A binder for this site on the DUF1798 family protein from Thalassobacillus faces a mixed chemical problem. It has to cover aromatic and aliphatic side chains on the target's helices while accommodating the charged groups beside them, which are costly to bury without a partner.

Target sequence: MTDLYELTIQVKDLVEELRIRYEAQEGPADRNDHDFFQKVKTESAPMFQLNDQWLETAEEFVKDKRVNVHPNQVKSTHENVELLILHSYYIDVKKKRFNELNHSVHYVMDMLLNDWNHIKRDH

Starting minibinder, 85 residues: MTKEEFEKELEDLAFFLKMIDRLAPEAGPDPFGPPAESYISREQFEEFRQRFLDFRAAVERGEYEDVSEELLAEARRLLAKYGNR

Predicted structure:
């Protein structure tokens, strides 16, 4: 399905870009800075929109009993992507935690792509 | 304030509350996480609450047209969800 497969690839690309941002940045001097808040809100809006589109499509896909990814994994991955977006701007968790979230997202996305290839490519 | 300015402020509030909702578990009793208030101040949250009350009062006085009850209800829901700090 163009929607889920493409959306999953787009989220994987996004979280890789978020990892690069996280590693290149030191965060805001003042987390309460209103201009920085507006920057985060404006720049992240399409990222949250993509993630929400992915969630909607993935939740429908995992209703199929042949799918190995569980609905709870889809929901937790959606939340982890939201965390990665915010952490990539605020740099407010240690690298170990960021990498754990990043790896968890990729793990679920790769399982989902494998399920998609098995089910949709043969049908 | 204009209807469009209020809609922008509501979008800012919604985004702020999304940040708190996502980051609060990271900032809870964990001594290594920042408190949720480090991302936006209590004063900023309270300023929006006051602007909402002022805007609603202006709507009740008939100073605006086409303000949906859905917009006002969503603002009230967001403010109540995260309380008054």
């Amino acid at each position: 399905m163009t929607d889920l497969y493409e959306l999953t690839i787009q989220v994987k690309d996004l979280v890789e870009e978020l990892r690069i941002r996280y590693e290149a940045q030191e965060g805001p001097a003042d987390r309460n800075d209103h201009d920085f808040f507006q920057k985060v809100k404006t720049e992240s809006a399409p990222m949250f929109q993509l993630n929400d589109q992915w969630l909607e499509t993935a939740e429908e896909f995992v209703k199929d009993k042949r799918v190995n990814v569980h609905p709870n994994q889809v929901k937790s991955t959606h939340e982890n992507v939201e965390l990665l977006i915010l952490h990539s701007y605020y740099i407010d968790v240690k690298k170990k935690r960021f990498n754990e979230l990043n790896h968890s997202v990729h793990y679920v996305m790769d399982m989902l792509l494998n399920d998609w290839n098995h089910i949709k490519r043969d049908h | 304030m204009t209807k469009e300015e209020f809609e922008k402020e509501l979008e800012d509030l919604a985004f702020f509350l999304k940040m708190i909702d996502r980051l609060a578990p990271e900032a809870g009793p964990d001594p290594f996480g920042p408190p949720a208030e480090s991302y936006i101040s209590r004063e900023q949250f309270e300023e929006f609450r006051q602007r909402f009350l002022d805007f609603r009062a202006a709507v009740e006085r008939g100073e605006y047209e086409d303000v949906s009850e859905e917009l006002l209800a969503e603002a009230r829901r967001l403010l109540a969800k995260y309380g008054n700090r």

Every structure and outcome here reflects a computational view of the interface, with nothing measured in a laboratory.

At the start, the binder's first helix lays Phe15, Phe16 and Met19 against target Phe37, and Leu23 against target Leu86. Binder Asp12 pairs with target Lys41, while binder Lys18 and Arg22 pair with target Glu82. From the second helix, binder Tyr39 reaches target Tyr90 and Asp92. Each candidate makes substitutions in the best binder so far, called the reference, and is compared with it.

## Candidate 1

Met19→Ile/Leu23→Phe is predicted to improve binding. In the first helix, branched Ile19 keeps methionine's contacts with target Phe37 and Tyr90 and adds Leu86. Binder Phe23 gives up target Leu86 and only grazes Asp92. As the binder shifts, its Arg22 trades target Glu82 for His87 and Asp92, and its Asp30 pairs with target Arg97. Either substitution could be responsible, and both enter the reference.

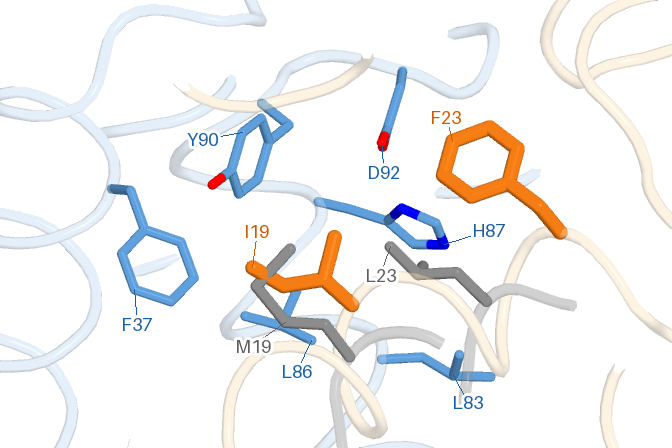
Met19→Ile/Leu23→Phe, with old side chains gray, new ones orange and target residues, including Phe37, Leu86, Tyr90 and Asp92, blue. These views use one predicted model apiece and draw its polar contacts as dashes; some don't hold up in repeat predictions, and the text doesn't count them.

## Candidate 2

Ser38→Lys probably impairs modelled binding severely. Ser38, in the binder's second helix, has no lasting contact with the target, yet the lysine variant cannot be placed reliably. The contacts do not explain this loss, and the reference stands.

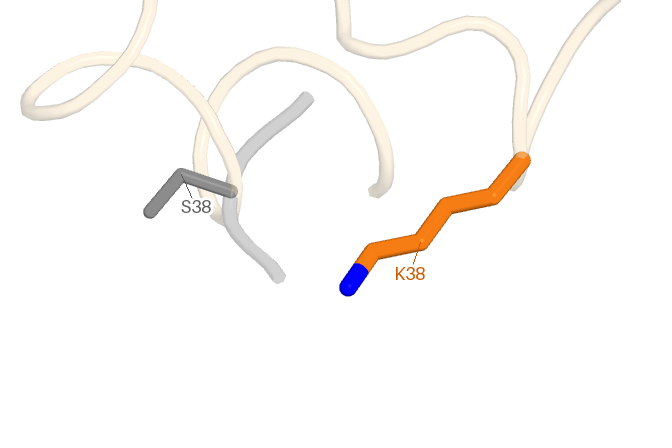
Ser38→Lys laid onto the reference pose, with no target residue near enough to draw.

## Candidate 3

After Lys18→Ile/Pro31→Gln/Lys81→Gln, predicted affinity falls far below the reference, and no dependable pose emerges. Binder Lys18 normally rests on target Phe48 and pairs with Glu82, a salt bridge that isoleucine cannot make. That is only one possible cause, since the binder also loses Pro31, a loop residue brushing target Lys94, and Lys81 in its fourth helix.

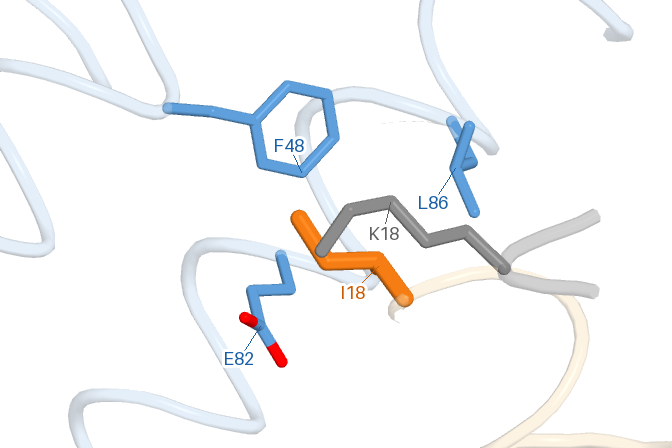
Lys18→Ile beside target Phe48, Glu82 and Leu86.

## Candidate 4

The verdict on Ala80→Thr/Lys81→Val is much poorer predicted binding, with no settled pose. In the reference, Ala80 just reaches target Asn32, and binder Lys81 has no regular partner on the target. Both replacements branch at the beta carbon, which helices tend to disfavor, so the fourth helix may suffer.

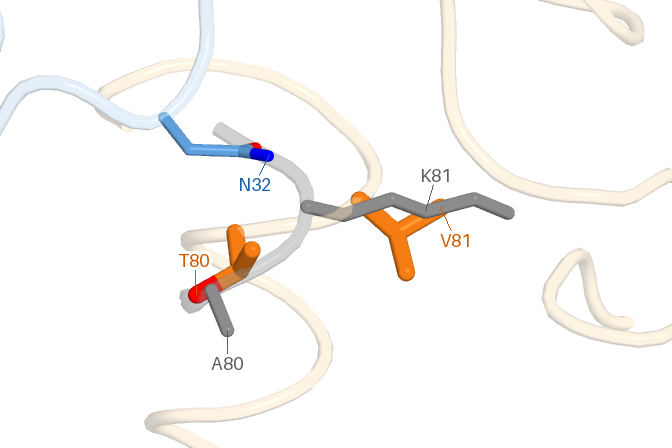
Ala80→Thr/Lys81→Val laid onto the reference pose near target Asn32.

## Candidate 5

Ser38→Lys/Ala73→Glu/Ala80→Glu is a probable impairment in computed binding. Binder Lys38 brushes target Arg31, while neither fourth-helix glutamate engages the target. The binder shifts, bringing its Phe23 onto target Leu86 and its Phe48 onto target Phe37. However, its Ile19 leaves target Tyr90, and its Arg22 returns from target His87 and Asp92 to Glu82. The exchange appears unfavorable overall.

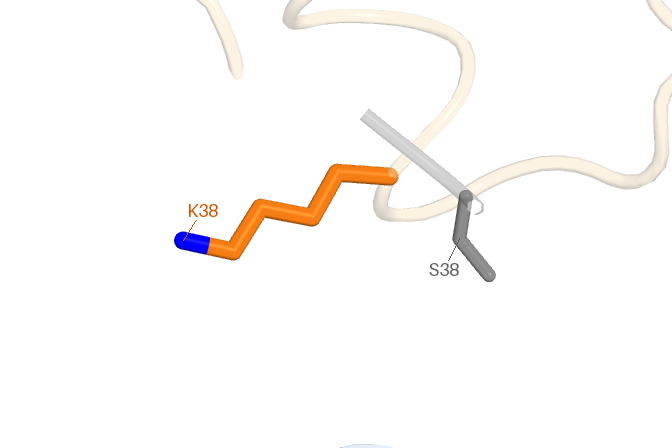
Ser38→Lys, with no target residue within drawing range.

## Candidate 6

With Pro35→Ser/Lys81→Arg, the binder is expected to lose much of its affinity, and its placement becomes uncertain. Neither original residue, in the second and fourth helices respectively, holds a contact with the target. Arginine even preserves the charge, so the interface offers no clear explanation.

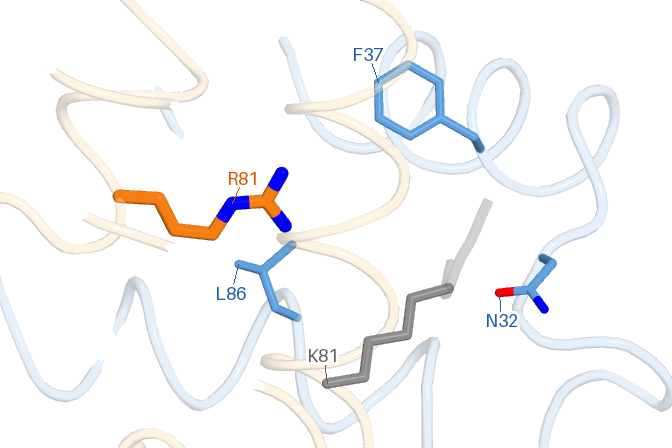
Lys81→Arg laid onto the reference pose, with target Asn32, Phe37 and Leu86.

## Candidate 7

Phe16→Pro/Lys81→Arg gives far poorer predicted binding and no reliable pose. Binder Phe16 lies against target Phe37 in the reference. Proline removes that ring and also lacks the backbone hydrogen that a helix needs for regular hydrogen bonding. Damage to the first helix is plausible, though its effect cannot be separated from that of Lys81→Arg.

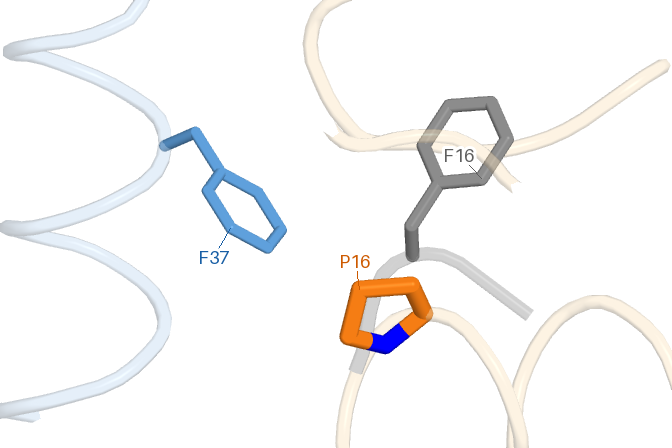
Phe16→Pro beside target Phe37.

## Candidate 8

Asp30→Trp/Lys81→Phe/Arg85→Tyr is modelled as a severe impairment, leaving the pose unresolved. Tryptophan cannot maintain the salt bridge from the binder's loop residue Asp30 to target Arg97. Binder Lys81 and Arg85 have no steady target contacts to lose, but replacing so much charge with aromatic bulk may disturb the binder itself.

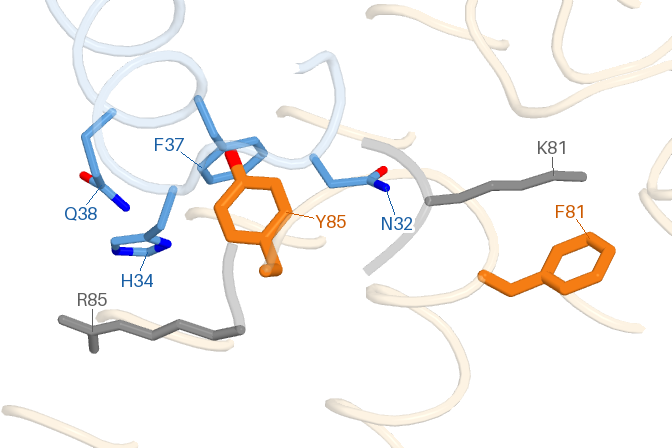
Lys81→Phe/Arg85→Tyr laid onto the reference pose, with target Asn32, His34, Phe37 and Gln38.

## Candidate 9

After Phe15→Arg/Gly83→Tyr/Arg85→Glu, a large loss in affinity is predicted, without a trustworthy pose. Binder Phe15 sits among target Phe37, Val40, Lys41 and Leu86. Arginine would bring positive charge into largely nonpolar surroundings next to a lysine. The substitutions in the binder's tail, where Gly83 skims target Arg31 and Asn32, may also contribute.

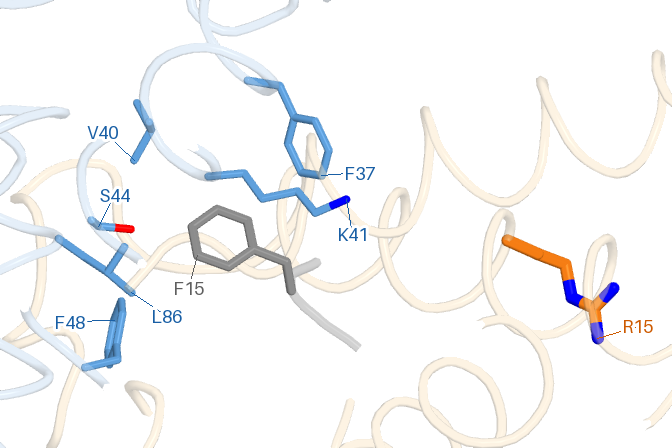
Phe15→Arg laid onto the reference pose, amid target Phe37, Val40, Lys41, Phe48 and Leu86.

## Candidate 10

Ile20→Leu/Phe23→Leu/Lys81→Arg comes out with much poorer computed binding. Restored Leu23 settles on target Leu86 and Tyr90, while binder positions 20 and 81 stay out of contact. In the shifted pose, binder Arg22 swaps target His87 and Asp92 for Glu82, and binder Asp30 loses target Arg97. Since Leu23 gains packing, the cost may lie in those polar changes or within the binder's fold.

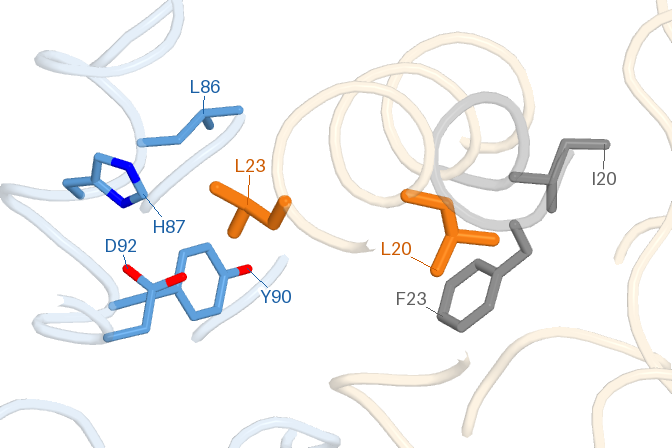
Ile20→Leu/Phe23→Leu, with the old binder laid onto the new pose near target Leu86, His87, Tyr90 and Asp92.

## Candidate 11

Ile40→Phe probably weakens modelled binding. This loop isoleucine has no stable target contact in the reference, and the new ring only grazes target Arg31. The binder moves so that its Phe23 meets target Leu86 and its Arg22 meets target Glu82, but its links to target His87, Asp92 and Arg97 break. The ring seems to gain too little here to compensate.

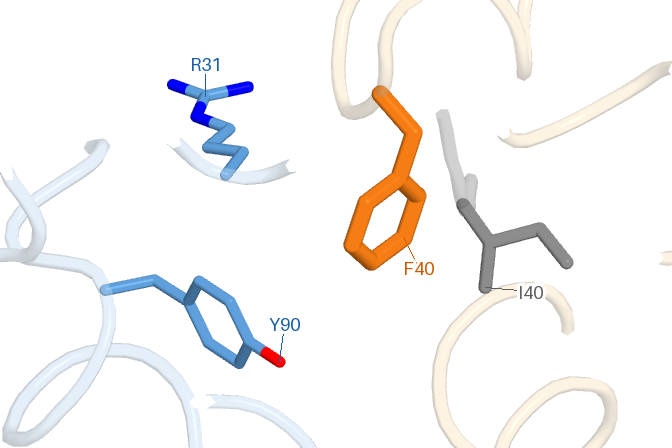
Ile40→Phe, with the old binder laid onto the new pose near target Arg31 and Tyr90.

## Candidate 12

After Ala80→Glu, expected affinity drops far below the reference, and no clear pose remains. A longer, charged side chain may fit poorly where alanine skims target Asn32. Yet candidate 5 carries the same glutamate with a smaller loss, so its cost appears to depend on the surrounding sequence.

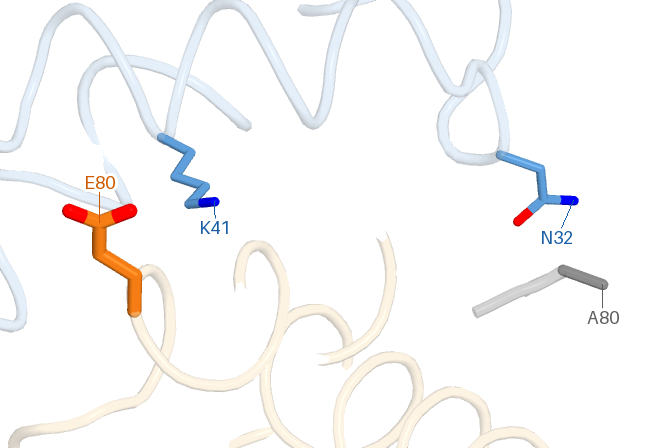
Ala80→Glu laid onto the reference pose, with target Asn32 and Lys41.

## Candidate 13

The verdict on Phe23→Leu/Ser38→Lys/Ile40→Phe is improved predicted binding, and this becomes the reference. Binder Leu23 covers target Leu86 and Tyr90, binder Phe40 now reaches target Phe37, and binder Lys38 brushes target Arg31 and Asp92. In the shifted pose, binder Tyr39 rests on target Tyr90 and hydrogen-bonds to Asp92. Binder Arg22 returns to target Glu82 from His87 and Asp92, and the bridge to target Arg97 is lost.

Each substitution has already appeared in a losing candidate. Together they seem to support a pose with fuller hydrophobic coverage, which shows why a substitution must be judged in context.

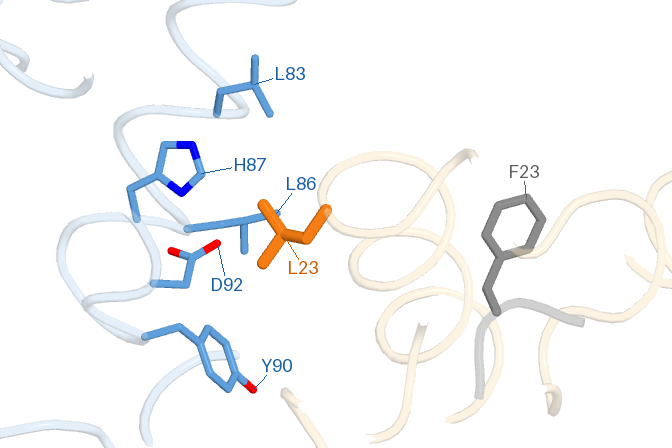
Phe23→Leu, with the old binder laid onto the new pose near target Leu86, His87, Tyr90 and Asp92.

## Candidate 14

Glu37→Ser/Tyr39→Phe is probably a wash for computed binding and is not kept. In the second helix, Ser37 loses glutamate's faint contact with target Arg31. Binder Phe39 still lies against target Tyr90 and Asp92 but lacks the hydroxyl for the hydrogen bond, suggesting that this bond is dispensable.

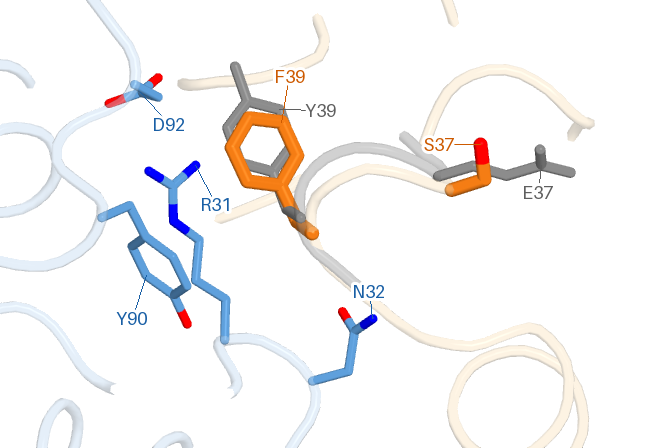
Glu37→Ser/Tyr39→Phe beside target Arg31, Asn32, Tyr90 and Asp92.

## Candidate 15

After Phe45→Leu, the binder is predicted to gain affinity, and the substitution joins the reference. Neither side chain at this third-helix position makes a sustained target contact, so the contacts leave the gain unexplained. Leucine may fit better within the binder itself.

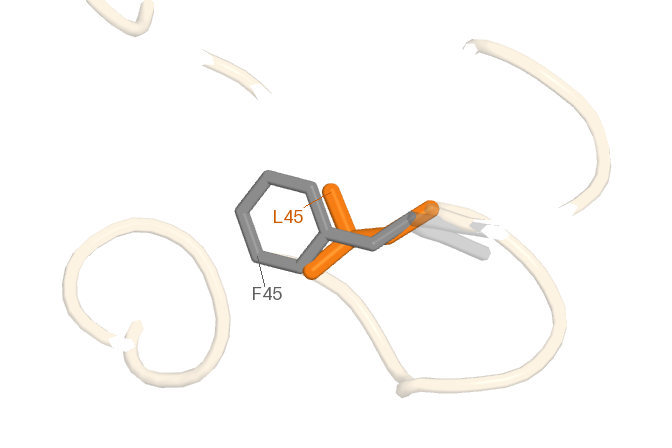
Phe45→Leu, with no target residue close enough to show.

## Candidate 16

Glu11→Thr/Phe16→Met/Phe40→Asp yields much poorer predicted binding. In the first helix, Thr11 replaces a salt bridge to target Lys41 with a hydrogen bond, and binder Met16 still meets target Phe37. Binder Asp40 loses the loop's contact with that ring. Packing of binder Arg22 on target Leu83 and binder Tyr39 on target Tyr90 also disappears. Reduced nonpolar coverage may outweigh a new bridge from binder Glu26 to target Arg97.

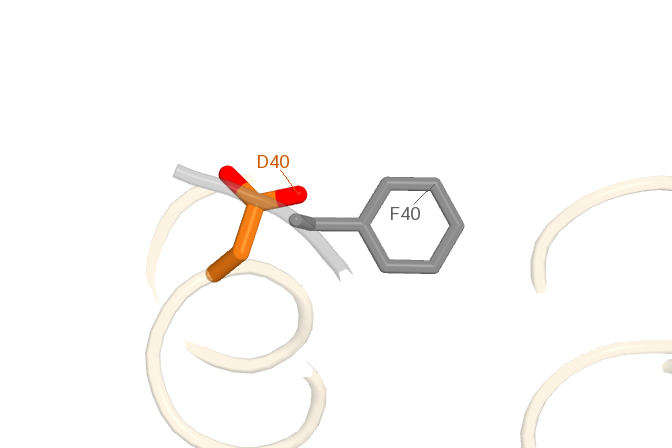
Phe40→Asp, with the old binder laid onto the new pose and no target residue near enough to draw.

## Candidate 17

Glu11→Trp probably leaves modelled binding unchanged, so the reference stays. Tryptophan still lies along target Lys41 but cannot form glutamate's salt bridge. Meanwhile, binder Lys8 no longer sits near that like charge, and binder Gln44 hydrogen-bonds to the backbone of target Asn32. These effects may roughly cancel.

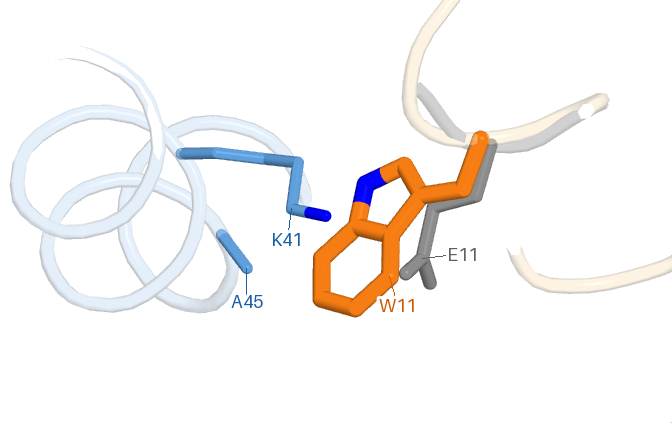
Glu11→Trp beside target Lys41 and Ala45.

## Candidate 18

With Lys8→Leu/Phe15→Tyr/Leu23→Ile, all in the first helix, a loss in affinity is expected. Leu8 removes a positive charge near target Lys41, but the binder's more polar Tyr15 loses target Val40. Binder Ile23 keeps target Leu86 and Tyr90 while exchanging Asp92 for His87, and binder Arg22 leaves target Leu83. Poorer packing may outweigh the relieved repulsion, though no single substitution can be blamed.

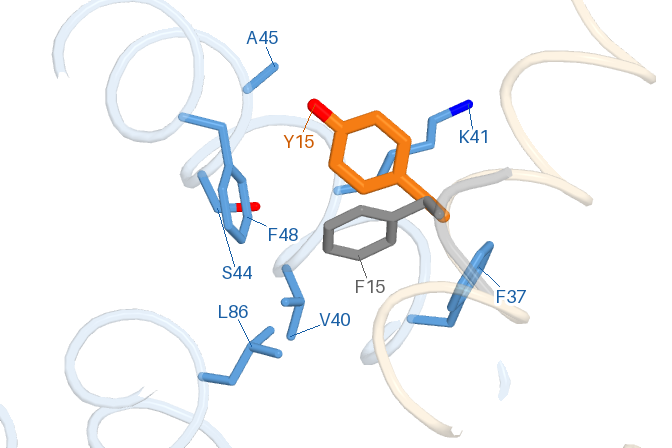
Phe15→Tyr among target residues including Phe37, Val40, Lys41 and Phe48.

## The resulting design

Candidate 15 is the best overall, with far better predicted binding than the start. It differs from the start by Met19→Ile/Ser38→Lys/Ile40→Phe/Phe45→Leu, and its interface is modelled with confidence.

Final sequence: MTKEEFEKELEDLAFFLKIIDRLAPEAGPDPFGPPAEKYFSREQLEEFRQRFLDFRAAVERGEYEDVSEELLAEARRLLAKYGNR

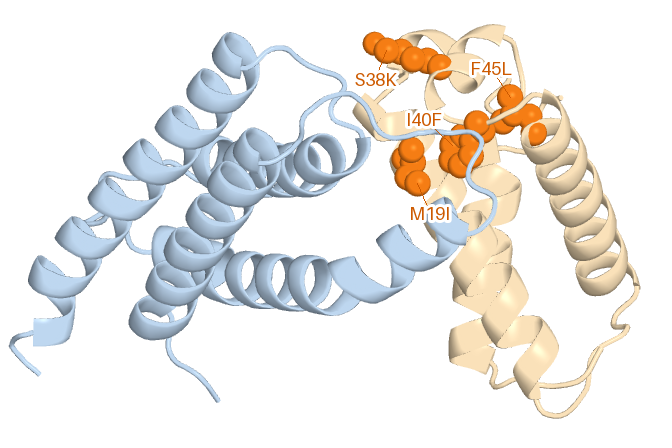
The final complex, with the target pale blue, the binder pale orange and side chains that differ from the start as orange spheres.

## What this target wants

The predictions favor a hydrophobic cluster around target Phe37, supplied by binder Phe15, Phe16, Ile19, Phe40 and Phe48. Next to it, they favor leucine at binder position 23 over target Leu86 and Tyr90, while either tyrosine or phenylalanine serves at position 39. Binder Lys38, which makes a backbone hydrogen bond with target Arg31 in the final model, and binder Phe40 are favored together with Leu23, although each is harmful alone. Away from the interface, leucine is preferred to phenylalanine at binder position 45.

Around this core, the favored design matches charges. Binder Glu11 and Asp12 face target Lys41, with tryptophan tolerated at position 11, and binder Lys18 and Arg22 face target Glu82.

The predictions disfavor candidates with charge at binder positions 15 or 40, proline at 16, a nonpolar residue at 18 or any tested replacement of Lys81, although all of that evidence comes from combined substitutions. Glutamate at binder position 80 is disfavored even on its own.